User: A phenylalanine stands out on one helix of this target, a repressor, at the site where a 70-residue minibinder is modelled.

Target sequence: MRKLTTSDRIKQIMSERNLKQVDILEMSKPFQKEFNIKLGKSALSQYVNGVQAPDDKKIFLLSKTLNVSEPWLMGYEVERERKEITEPTTQEETIDLKDVLNRTVAFDGHTLDDNDAELIKSLLENMVKNKD

Starting binder: SELERRQREGVEELERIGAPEGVRIARYMIRYYARLARGFSPAQRRTAAEQALQDVLSTVRYYRRKAAAQ

Predicted structure:
């Protein structure tokens, strides 16, 4: 169960970083272009004021724009900061996935078990299948 | 299949450590990224995969730490 809304999270970021909606809109423009996801002033206002919840693409765009994790932005109680993962290679990354995850976890002092790795592998394999 | 069995075991493991909110988040994020990737180009899918990996790892680490702190 979520304890907060995306509206609450955006407002928190705006207050902490002294951002206005126009600043967020401007910051989002490179990502709008990169991912072909549009965000207008009216839509952003609705998300900030809680009139409408952003869909999956808008959540992705805003998480990239604000540099926060998507589940945190959705209102879940999780870590807010994204951890940088070294840039994995292309579709060959599914072969190297376990190595990347282990390096990331070892840096943080913990190693994922096989069940955690399998969940993540299944997620990434499903994403690759969608190009068909 | 073996993959489906492992997915169920992974969710069951999260349930065993007493993190039901973490289970819901992990399952939701898996479905979220699957939906997201359907609308992306191949290059965008690669970026989404990187973000998906980071988000799942962060969720797992958060709930493991939270469970250990109880």
């Amino acid at each position: 169960m979520r304890k907060l809304t995306t509206s609450d999270r955006i407002k928190q970021i705006m207050s902490e970083r002294n951002l206005k909606q126009v600043d967020i809109l401007e910051m989002s423009k490179p990502f709008q272009k990169e991912f072909n996801i549009k965000l207008g002033k009216s839509a952003l206002s609705q998300y900030v004021n809680g009139v409408q919840a952003p869909d999956d693409k808008k959540i992705f765009l805003l998480s990239k724009t604000l540099n926060v994790s998507e589940p945190w932005l959705m209102g879940y109680e999780v870590e807010r900061e994204r951890k940088e993962i070294t840039e994995p290679t292309t579709q060959e990354e599914t072969i190297d996935l376990k190595d990347v995850l282990n390096r990331t976890v070892a840096f943080d002092g913990h190693t994922l078990d096989d069940n955690d790795a399998e969940l993540i592998k299944s997620l990434l394999e499903n994403m690759v299948k969608n190009k068909d | 299949s073996e993959l489906e069995r492992r997915q169920r075991e992974g969710v069951e493991e999260l349930e065993r450590i007493g993190a039901p909110e973490g289970v819901r988040i992990a399952r939701y994020m898996i479905r979220y990224y699957a939906r997201l990737a359907r609308g992306f180009s191949p290059a965008q899918r690669r970026t989404a995969a990187e973000q998906a990996l980071q988000d799942v790892l962060s969720t797992v680490r958060y709930y493991r730490r939270k469970a250990a702190a109880q």

What surrounds that residue?

Advisor: It is target F60, near the hydrophobic F35 and the acidic D56 and E70. The site continues across target P71 and M74 into a glutamate-rich loop, and the binder meets it mainly with helices 2 and 3. Every structure and outcome here is a computed prediction, plausible but untested by experiment.

User: Take the starting binder as the incumbent. Is Y32R a neutral edit as far as binding goes?

Advisor: No, it is predicted to be beneficial, and this candidate becomes the incumbent. On helix 2, the tyrosine hydrogen-bonds to target E70 and the backbone of D56 and F60. Arginine keeps the D56 backbone bond and the packing against target I59, and in a shifted pose forms salt bridges with both D56 and E70. A positive charge probably suits the space between these acids.

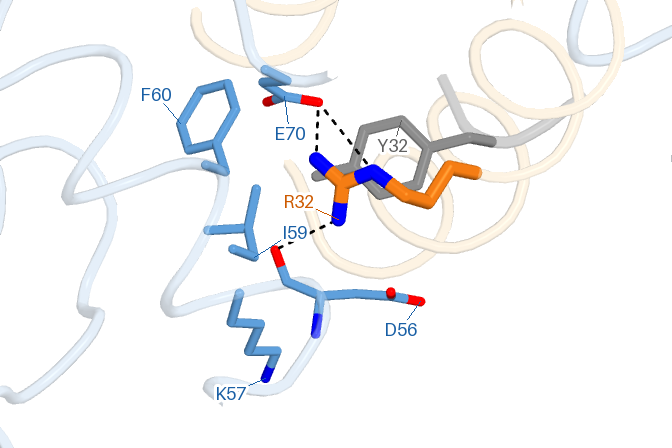
Y32R near target D56, F60 and E70, with the old binder laid onto the new pose, the old side chain gray, the new one orange and target residues blue. Here and below, any dashes link polar atoms that lie close in one sampled model; only those that persist from model to model count as bonds in the text.

User: How would binding shift if the binder took on R45H and S58T?

Advisor: It would likely weaken greatly, so the incumbent stays. On helix 3, R45 has no stable contact, while S58 rests against target E79 and bonds to the E81 backbone. Threonine's extra methyl may crowd that loop, but the candidate has no reliable pose, and neither edit is isolated.

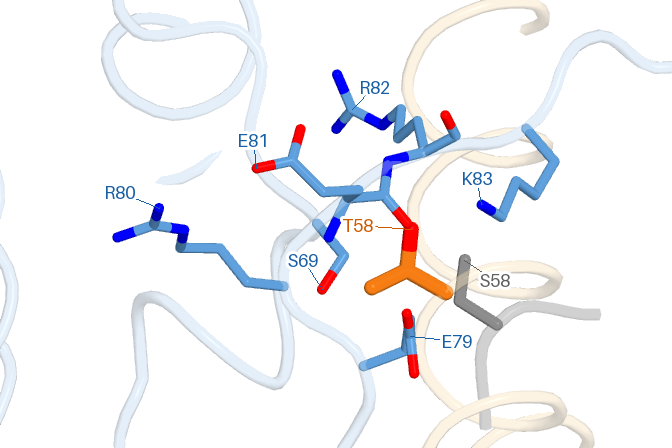
S58T laid onto the earlier pose, near target E79, E81 and R82.

User: Were the binder to carry D55Y, how would it fare against the incumbent?

Advisor: Likely far worse. D55, on helix 3, fits against target S69 and P71, bonds to the E70 backbone and pairs with R82. With tyrosine, the binder cannot be placed with confidence. Aspartate's compact polar contacts seem to outweigh its closeness to the negative charge of target E70.

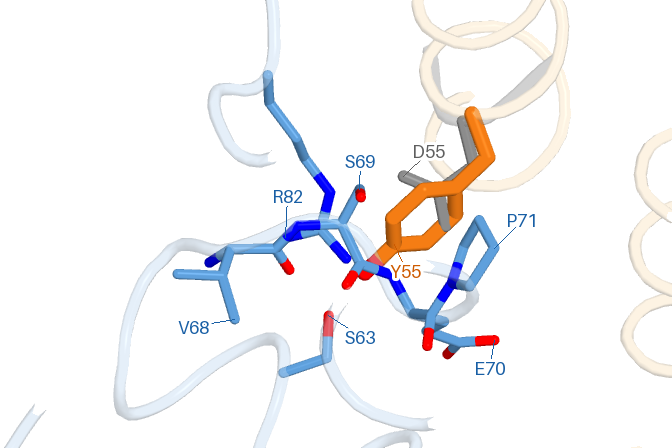
D55Y laid onto the earlier pose, among target S69, E70, P71 and R82.

User: Would Y33F with R65K compromise the binder's hold?

Advisor: Unlikely; the predicted hold is about the same, and the incumbent remains. Neither ring at position 33, on helix 2, makes a lasting contact in these two designs. On helix 3, lysine preserves arginine's salt bridge to target E79, although the pose moves.

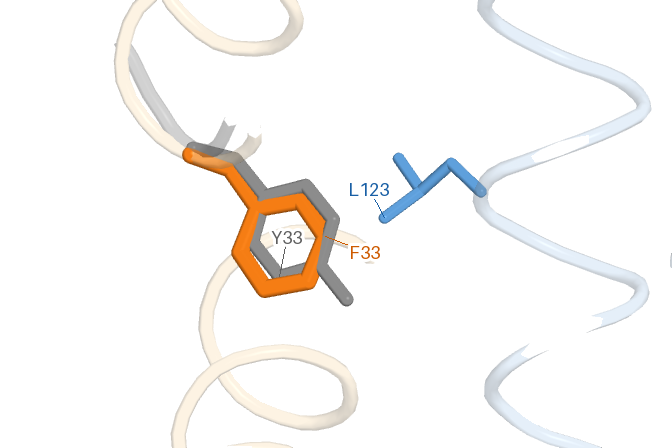
Y33F in the new pose, with target L123.

User: Is the pair R35A and L36F neutral for binding?

Advisor: No, it is predicted to be detrimental. On helix 2, R35 forms a salt bridge with target D56, and L36 nestles against target D56, K57 and F60. Alanine removes the charge and phenylalanine adds bulk. Either could be responsible, and there is no trustworthy pose to consult.

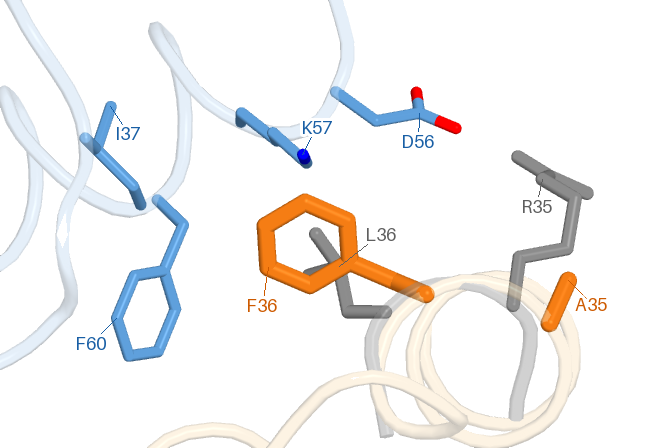
R35A and L36F laid onto the earlier pose, beside target D56, K57 and F60.

User: How would binding respond to Q7R and F40D?

Advisor: It is expected to weaken sharply. Q7, on helix 1, has no steady partner, whereas the binder's loop residue F40 lies against target F35 and F60. An acid is probably a poor match for those rings, though the edits come together and yield no dependable pose.

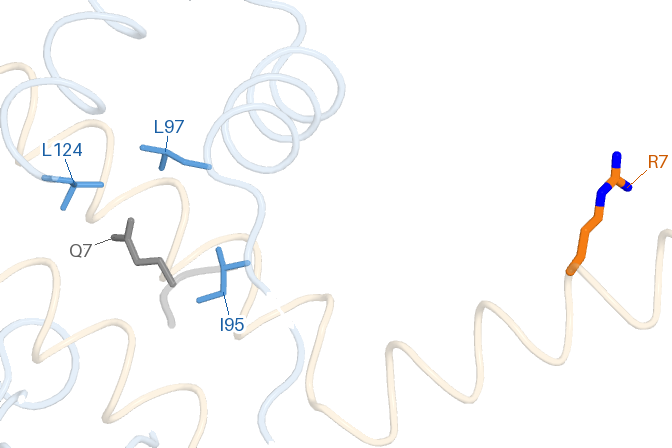
Q7R laid onto the earlier pose, with target I95, L97 and L124.

User: With R46I, how would the binder compare with the incumbent?

Advisor: Likely worse. R46, on helix 3, leans on target N130 and bonds to its backbone. Isoleucine cannot make that side-chain bond and only grazes target V105. The shifted pose brings binder R32 against target M74 and pairs binder R64 with target E93, apparently without making up the loss.

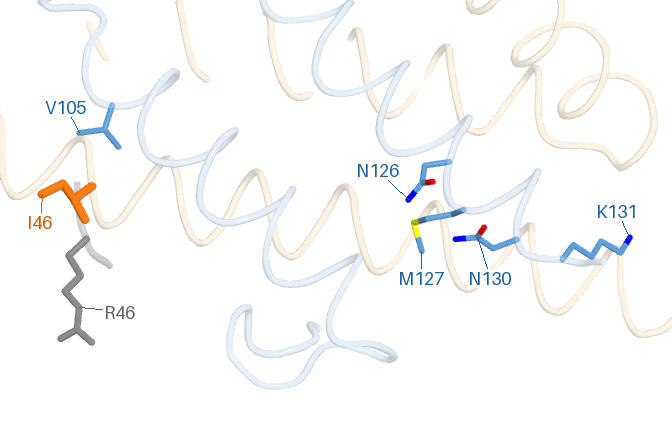
R46I near target V105 and N130.

User: Is L36H likely to compromise the hold on the target?

Advisor: Yes, the modelled hold weakens. Histidine touches the same target residues as leucine, D56, K57 and F60, and even adds a backbone hydrogen bond with K57 as the pose adjusts. The contacts do not explain the decline; perhaps a polar ring fits less well than leucine.

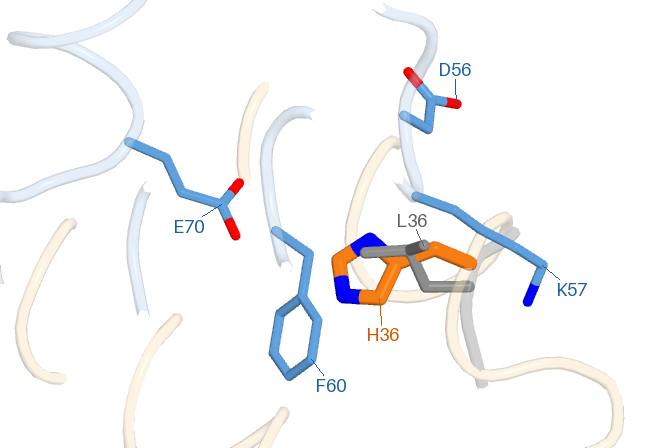
L36H in the new pose, beside target D56, K57 and F60.

User: Are Q7R and Q44F together a neutral change?

Advisor: No, they are predicted to be highly detrimental. Binder Q7 has no regular contact to lose, but Q44, on helix 3, bonds to the target's E34 backbone and touches F35. Phenylalanine lacks the amide for that bond. This may matter, but no clear pose emerges, and Q7R could contribute.

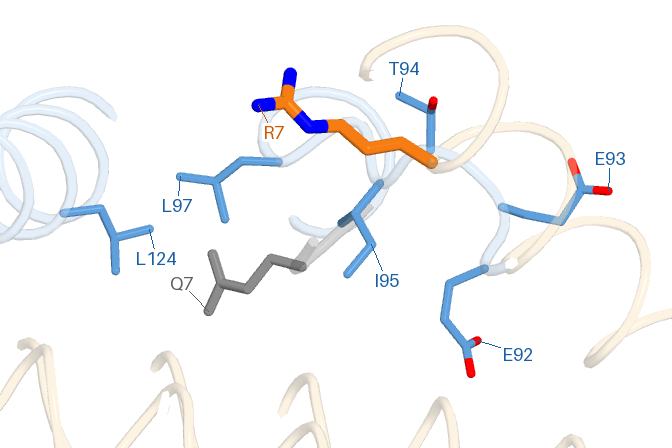
Q7R laid onto the earlier pose, near target E92, E93 and I95.

User: What would S58A do to binding?

Advisor: It is predicted to strengthen it greatly, and this candidate, which retains Y32R, becomes the incumbent. Alanine gives up serine's bond to the target's E81 backbone but stays against E79. As the binder resettles, its M29 meets target E70 and its Q51 bonds to target R82, though its R61 nears the like-charged target K83. A small nonpolar side chain may let helix 3 sit better against the loop.

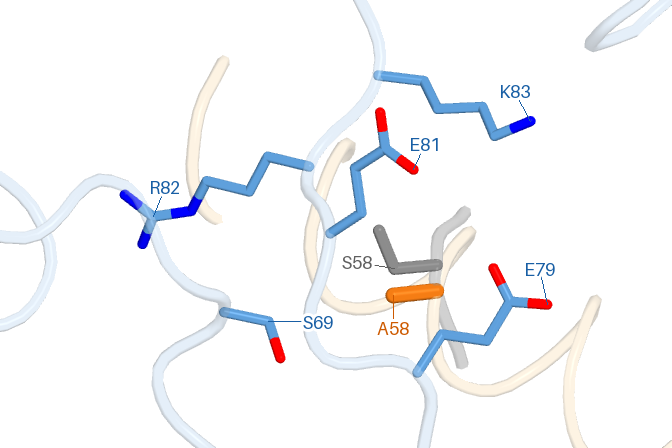
S58A beside target E79, E81 and R82.

User: Were the binder to carry Y63T, how would it fare?

Advisor: Likely far worse than the incumbent. Y63, on helix 3, only brushes target E77 and V78, and threonine makes no persistent contact. That local loss hardly explains the outcome. The effect may be indirect, since the pose changes and binder Y33 loses its contacts with target F60 and E70.

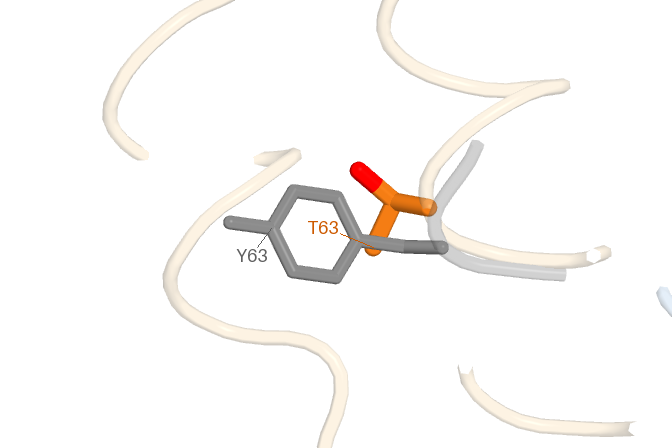
Y63T in the new pose, with no target residue close enough to draw.

User: Would I25T loosen the binder's hold?

Advisor: Yes, severely, according to the prediction. I25, on helix 2, sits against a hydrophobic patch formed by target P71, Y76 and V78. Threonine is smaller and more polar, so it probably covers the patch poorly, although there is no reliable pose to show this.

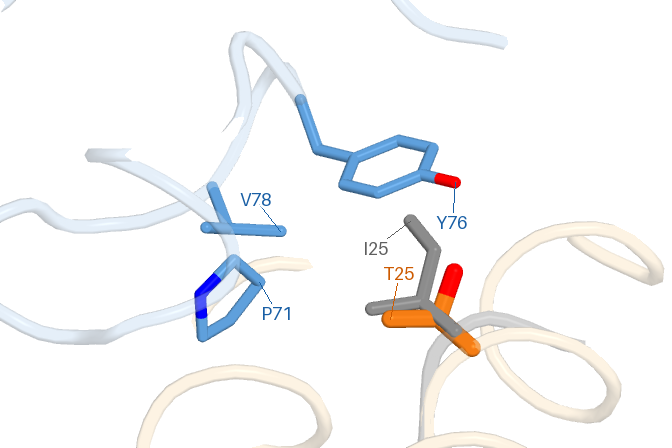
I25T laid onto the earlier pose, against target P71, Y76 and V78.

User: Is Y28R with M29Y neutral as far as binding goes?

Advisor: No, the computed effect is strongly detrimental. Both original helix 2 residues press against target M74. R28 still reaches it, while Y29 keeps target E70 and P71 but loses M74. In the altered pose, binder Y33 also loses its bond to target R82. The patch may prefer flexible methionine to a rigid ring, but either edit could be at fault.

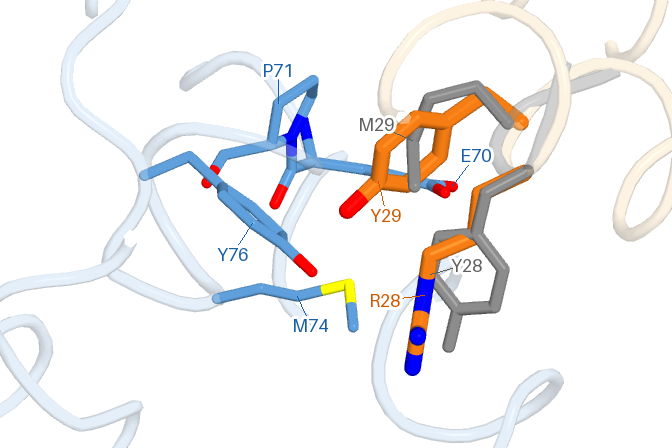
Y28R and M29Y in the new pose, with target E70, P71, M74 and Y76.

User: How would binding shift with R65K alone?

Advisor: It would probably not shift appreciably, so the incumbent keeps R65. Both side chains form a salt bridge with target E79, suggesting that either positive charge serves. The pose moves and binder Y33 leaves target F60 and E70 at no evident cost, so that same loss is unlikely to explain Y63T by itself.

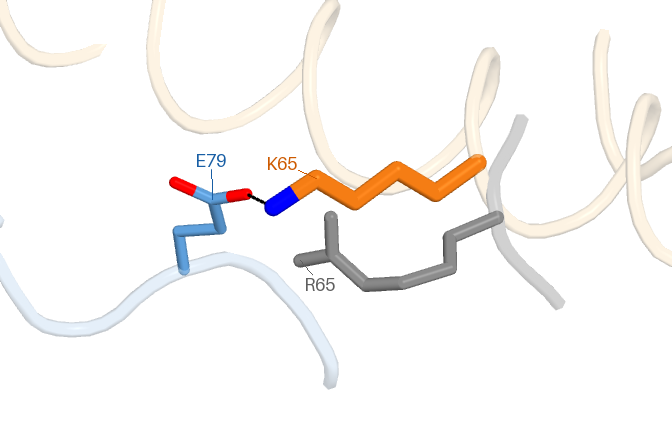
R65K in the new pose, beside target E79.

User: How would a binder carrying R6Y fare against the incumbent?

Advisor: Likely much worse. R6 reaches from helix 1 to bond with the backbone of target T86, whereas tyrosine merely skims target L124. The binder shifts, its Q54 losing a bond to the target's K83 backbone and its R61 a salt bridge to target E79. Arginine may help keep this loop aligned with the binder.

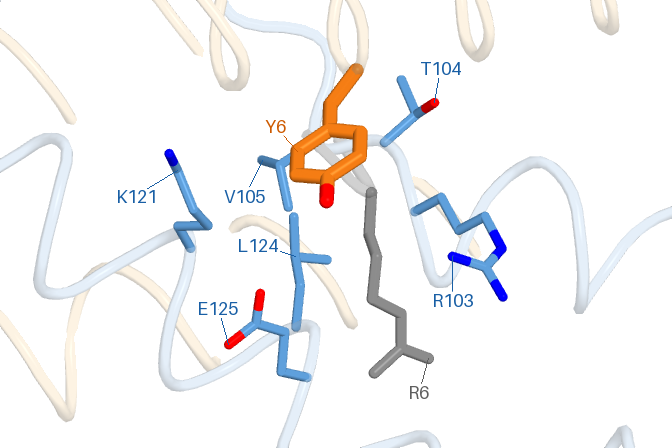
R6Y in the new pose, near target T104, K121 and L124.

User: Would F40L compromise the hold?

Advisor: Yes, the predicted hold is far weaker. Binder F40 contacts both target F35 and F60, while leucine, in a shifted pose, scarcely reaches F35. Hydrophobicity alone seems insufficient here; spanning the two rings probably takes a larger, flatter side chain.

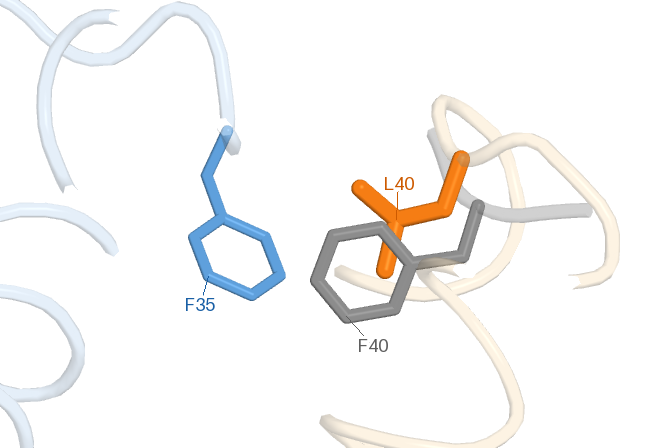
F40L in the new pose, beside target F35.

User: Is the combination of Y33K and Q51S neutral?

Advisor: No, it is predicted to be highly beneficial, and both edits join Y32R and S58A in the incumbent. Y33 hydrogen-bonds to target E70 and R82; lysine instead forms a salt bridge with E70 while still lying against target F60. On helix 3, Q51 bonds to target R82, whereas serine only lightly touches target F60 and E70, and binder Q54 now bonds to R82. Better charge pairing and extra room may both help, but the credit cannot be divided.

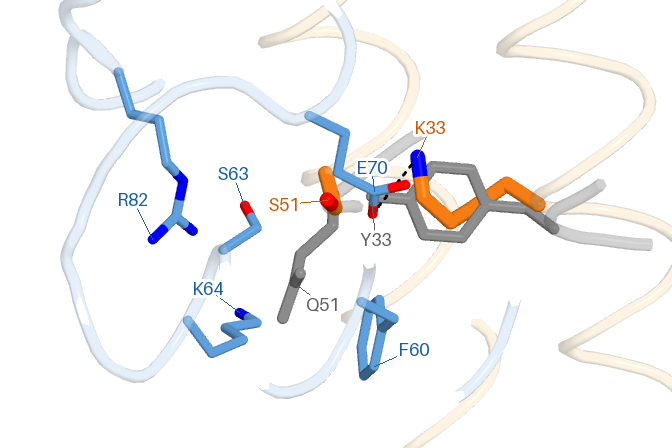
Y33K and Q51S among target F60, E70 and R82.

User: How would binding change if the binder took on A58N and Y63S?

Advisor: It would likely weaken drastically. Binder A58 lies close enough to target E79 for their backbones to hydrogen-bond, and Y63 just grazes target E77. Asparagine may crowd that close approach, but Y63T shows that replacing the tyrosine can be costly alone. No convincing pose is available to clarify the cause.

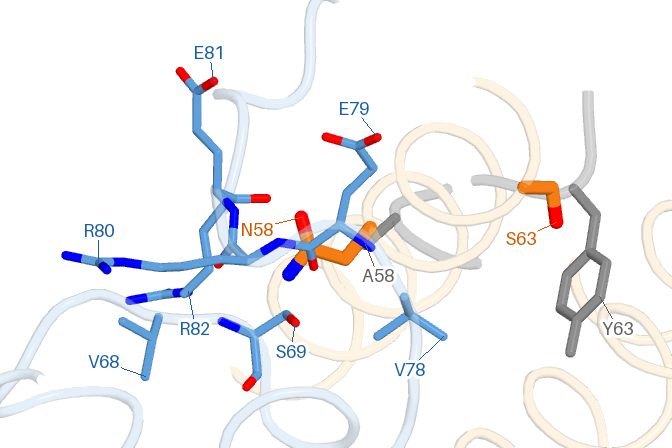
A58N and Y63S laid onto the earlier pose, near target V78, E79 and E81.

User: Were the binder to carry L3R and Q54E, where would it stand?

Advisor: Likely far below the incumbent. On helix 1, L3R loses a faint contact with target I85. On helix 3, Q54E turns a hydrogen bond with target R82 into a salt bridge, but loses the I85 packing and the bond to the K83 backbone. Binder R6 also releases target T86 as the pose shifts. The amide may suit this loop better than an acid, though neither edit is tested separately.

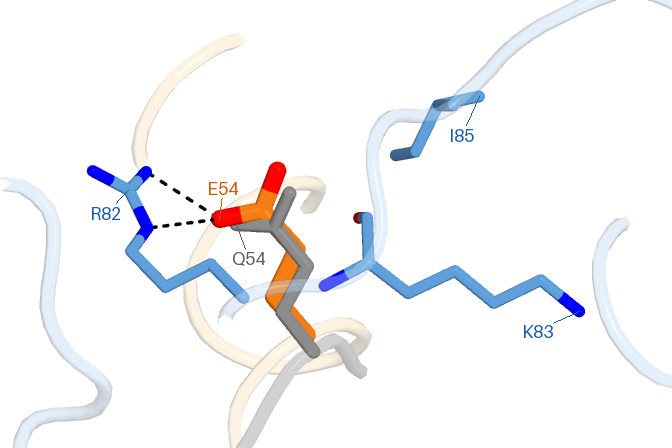
Q54E in the new pose, with target R82, K83 and I85.

User: Which candidate is best overall?

Advisor: The one carrying Y32R, Y33K, Q51S and S58A. It is predicted to bind far better than the start, with a confidently modelled interface.

Its sequence: SELERRQREGVEELERIGAPEGVRIARYMIRRKARLARGFSPAQRRTAAESALQDVLATVRYYRRKAAAQ

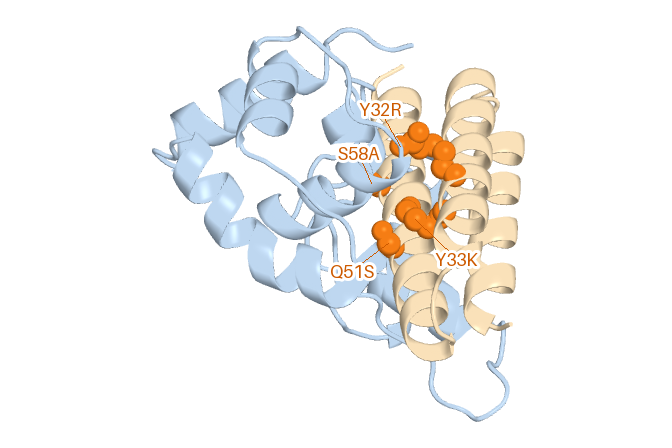
The whole final complex, with the target pale blue, the binder pale orange and side chains that differ from the start as orange spheres.

User: What does this target want from a binder?

Advisor: The predictions favor positive side chains facing its acids: binder R32 and R35 at target D56, binder K33 at target E70, and arginine or lysine at position 65 for target E79. The support for K33 comes only in combination with S51.

They also favor covering two hydrophobic patches. Binder I25, Y28 and M29 lie across target P71, M74, Y76 and V78, while binder L36 and the aromatic F40 cover the patch at target F35 and F60. Position 58 does best with a small alanine, and binder R6, Q44, Q54 and D55 supply hydrogen bonds to the target's backbone.

The predictions argue against threonine at binder position 25, histidine at 36, a smaller side chain at 40, and tyrosine at 6 or 55. They also favor keeping R46 and Y63, even though neither is prominent in the final interface.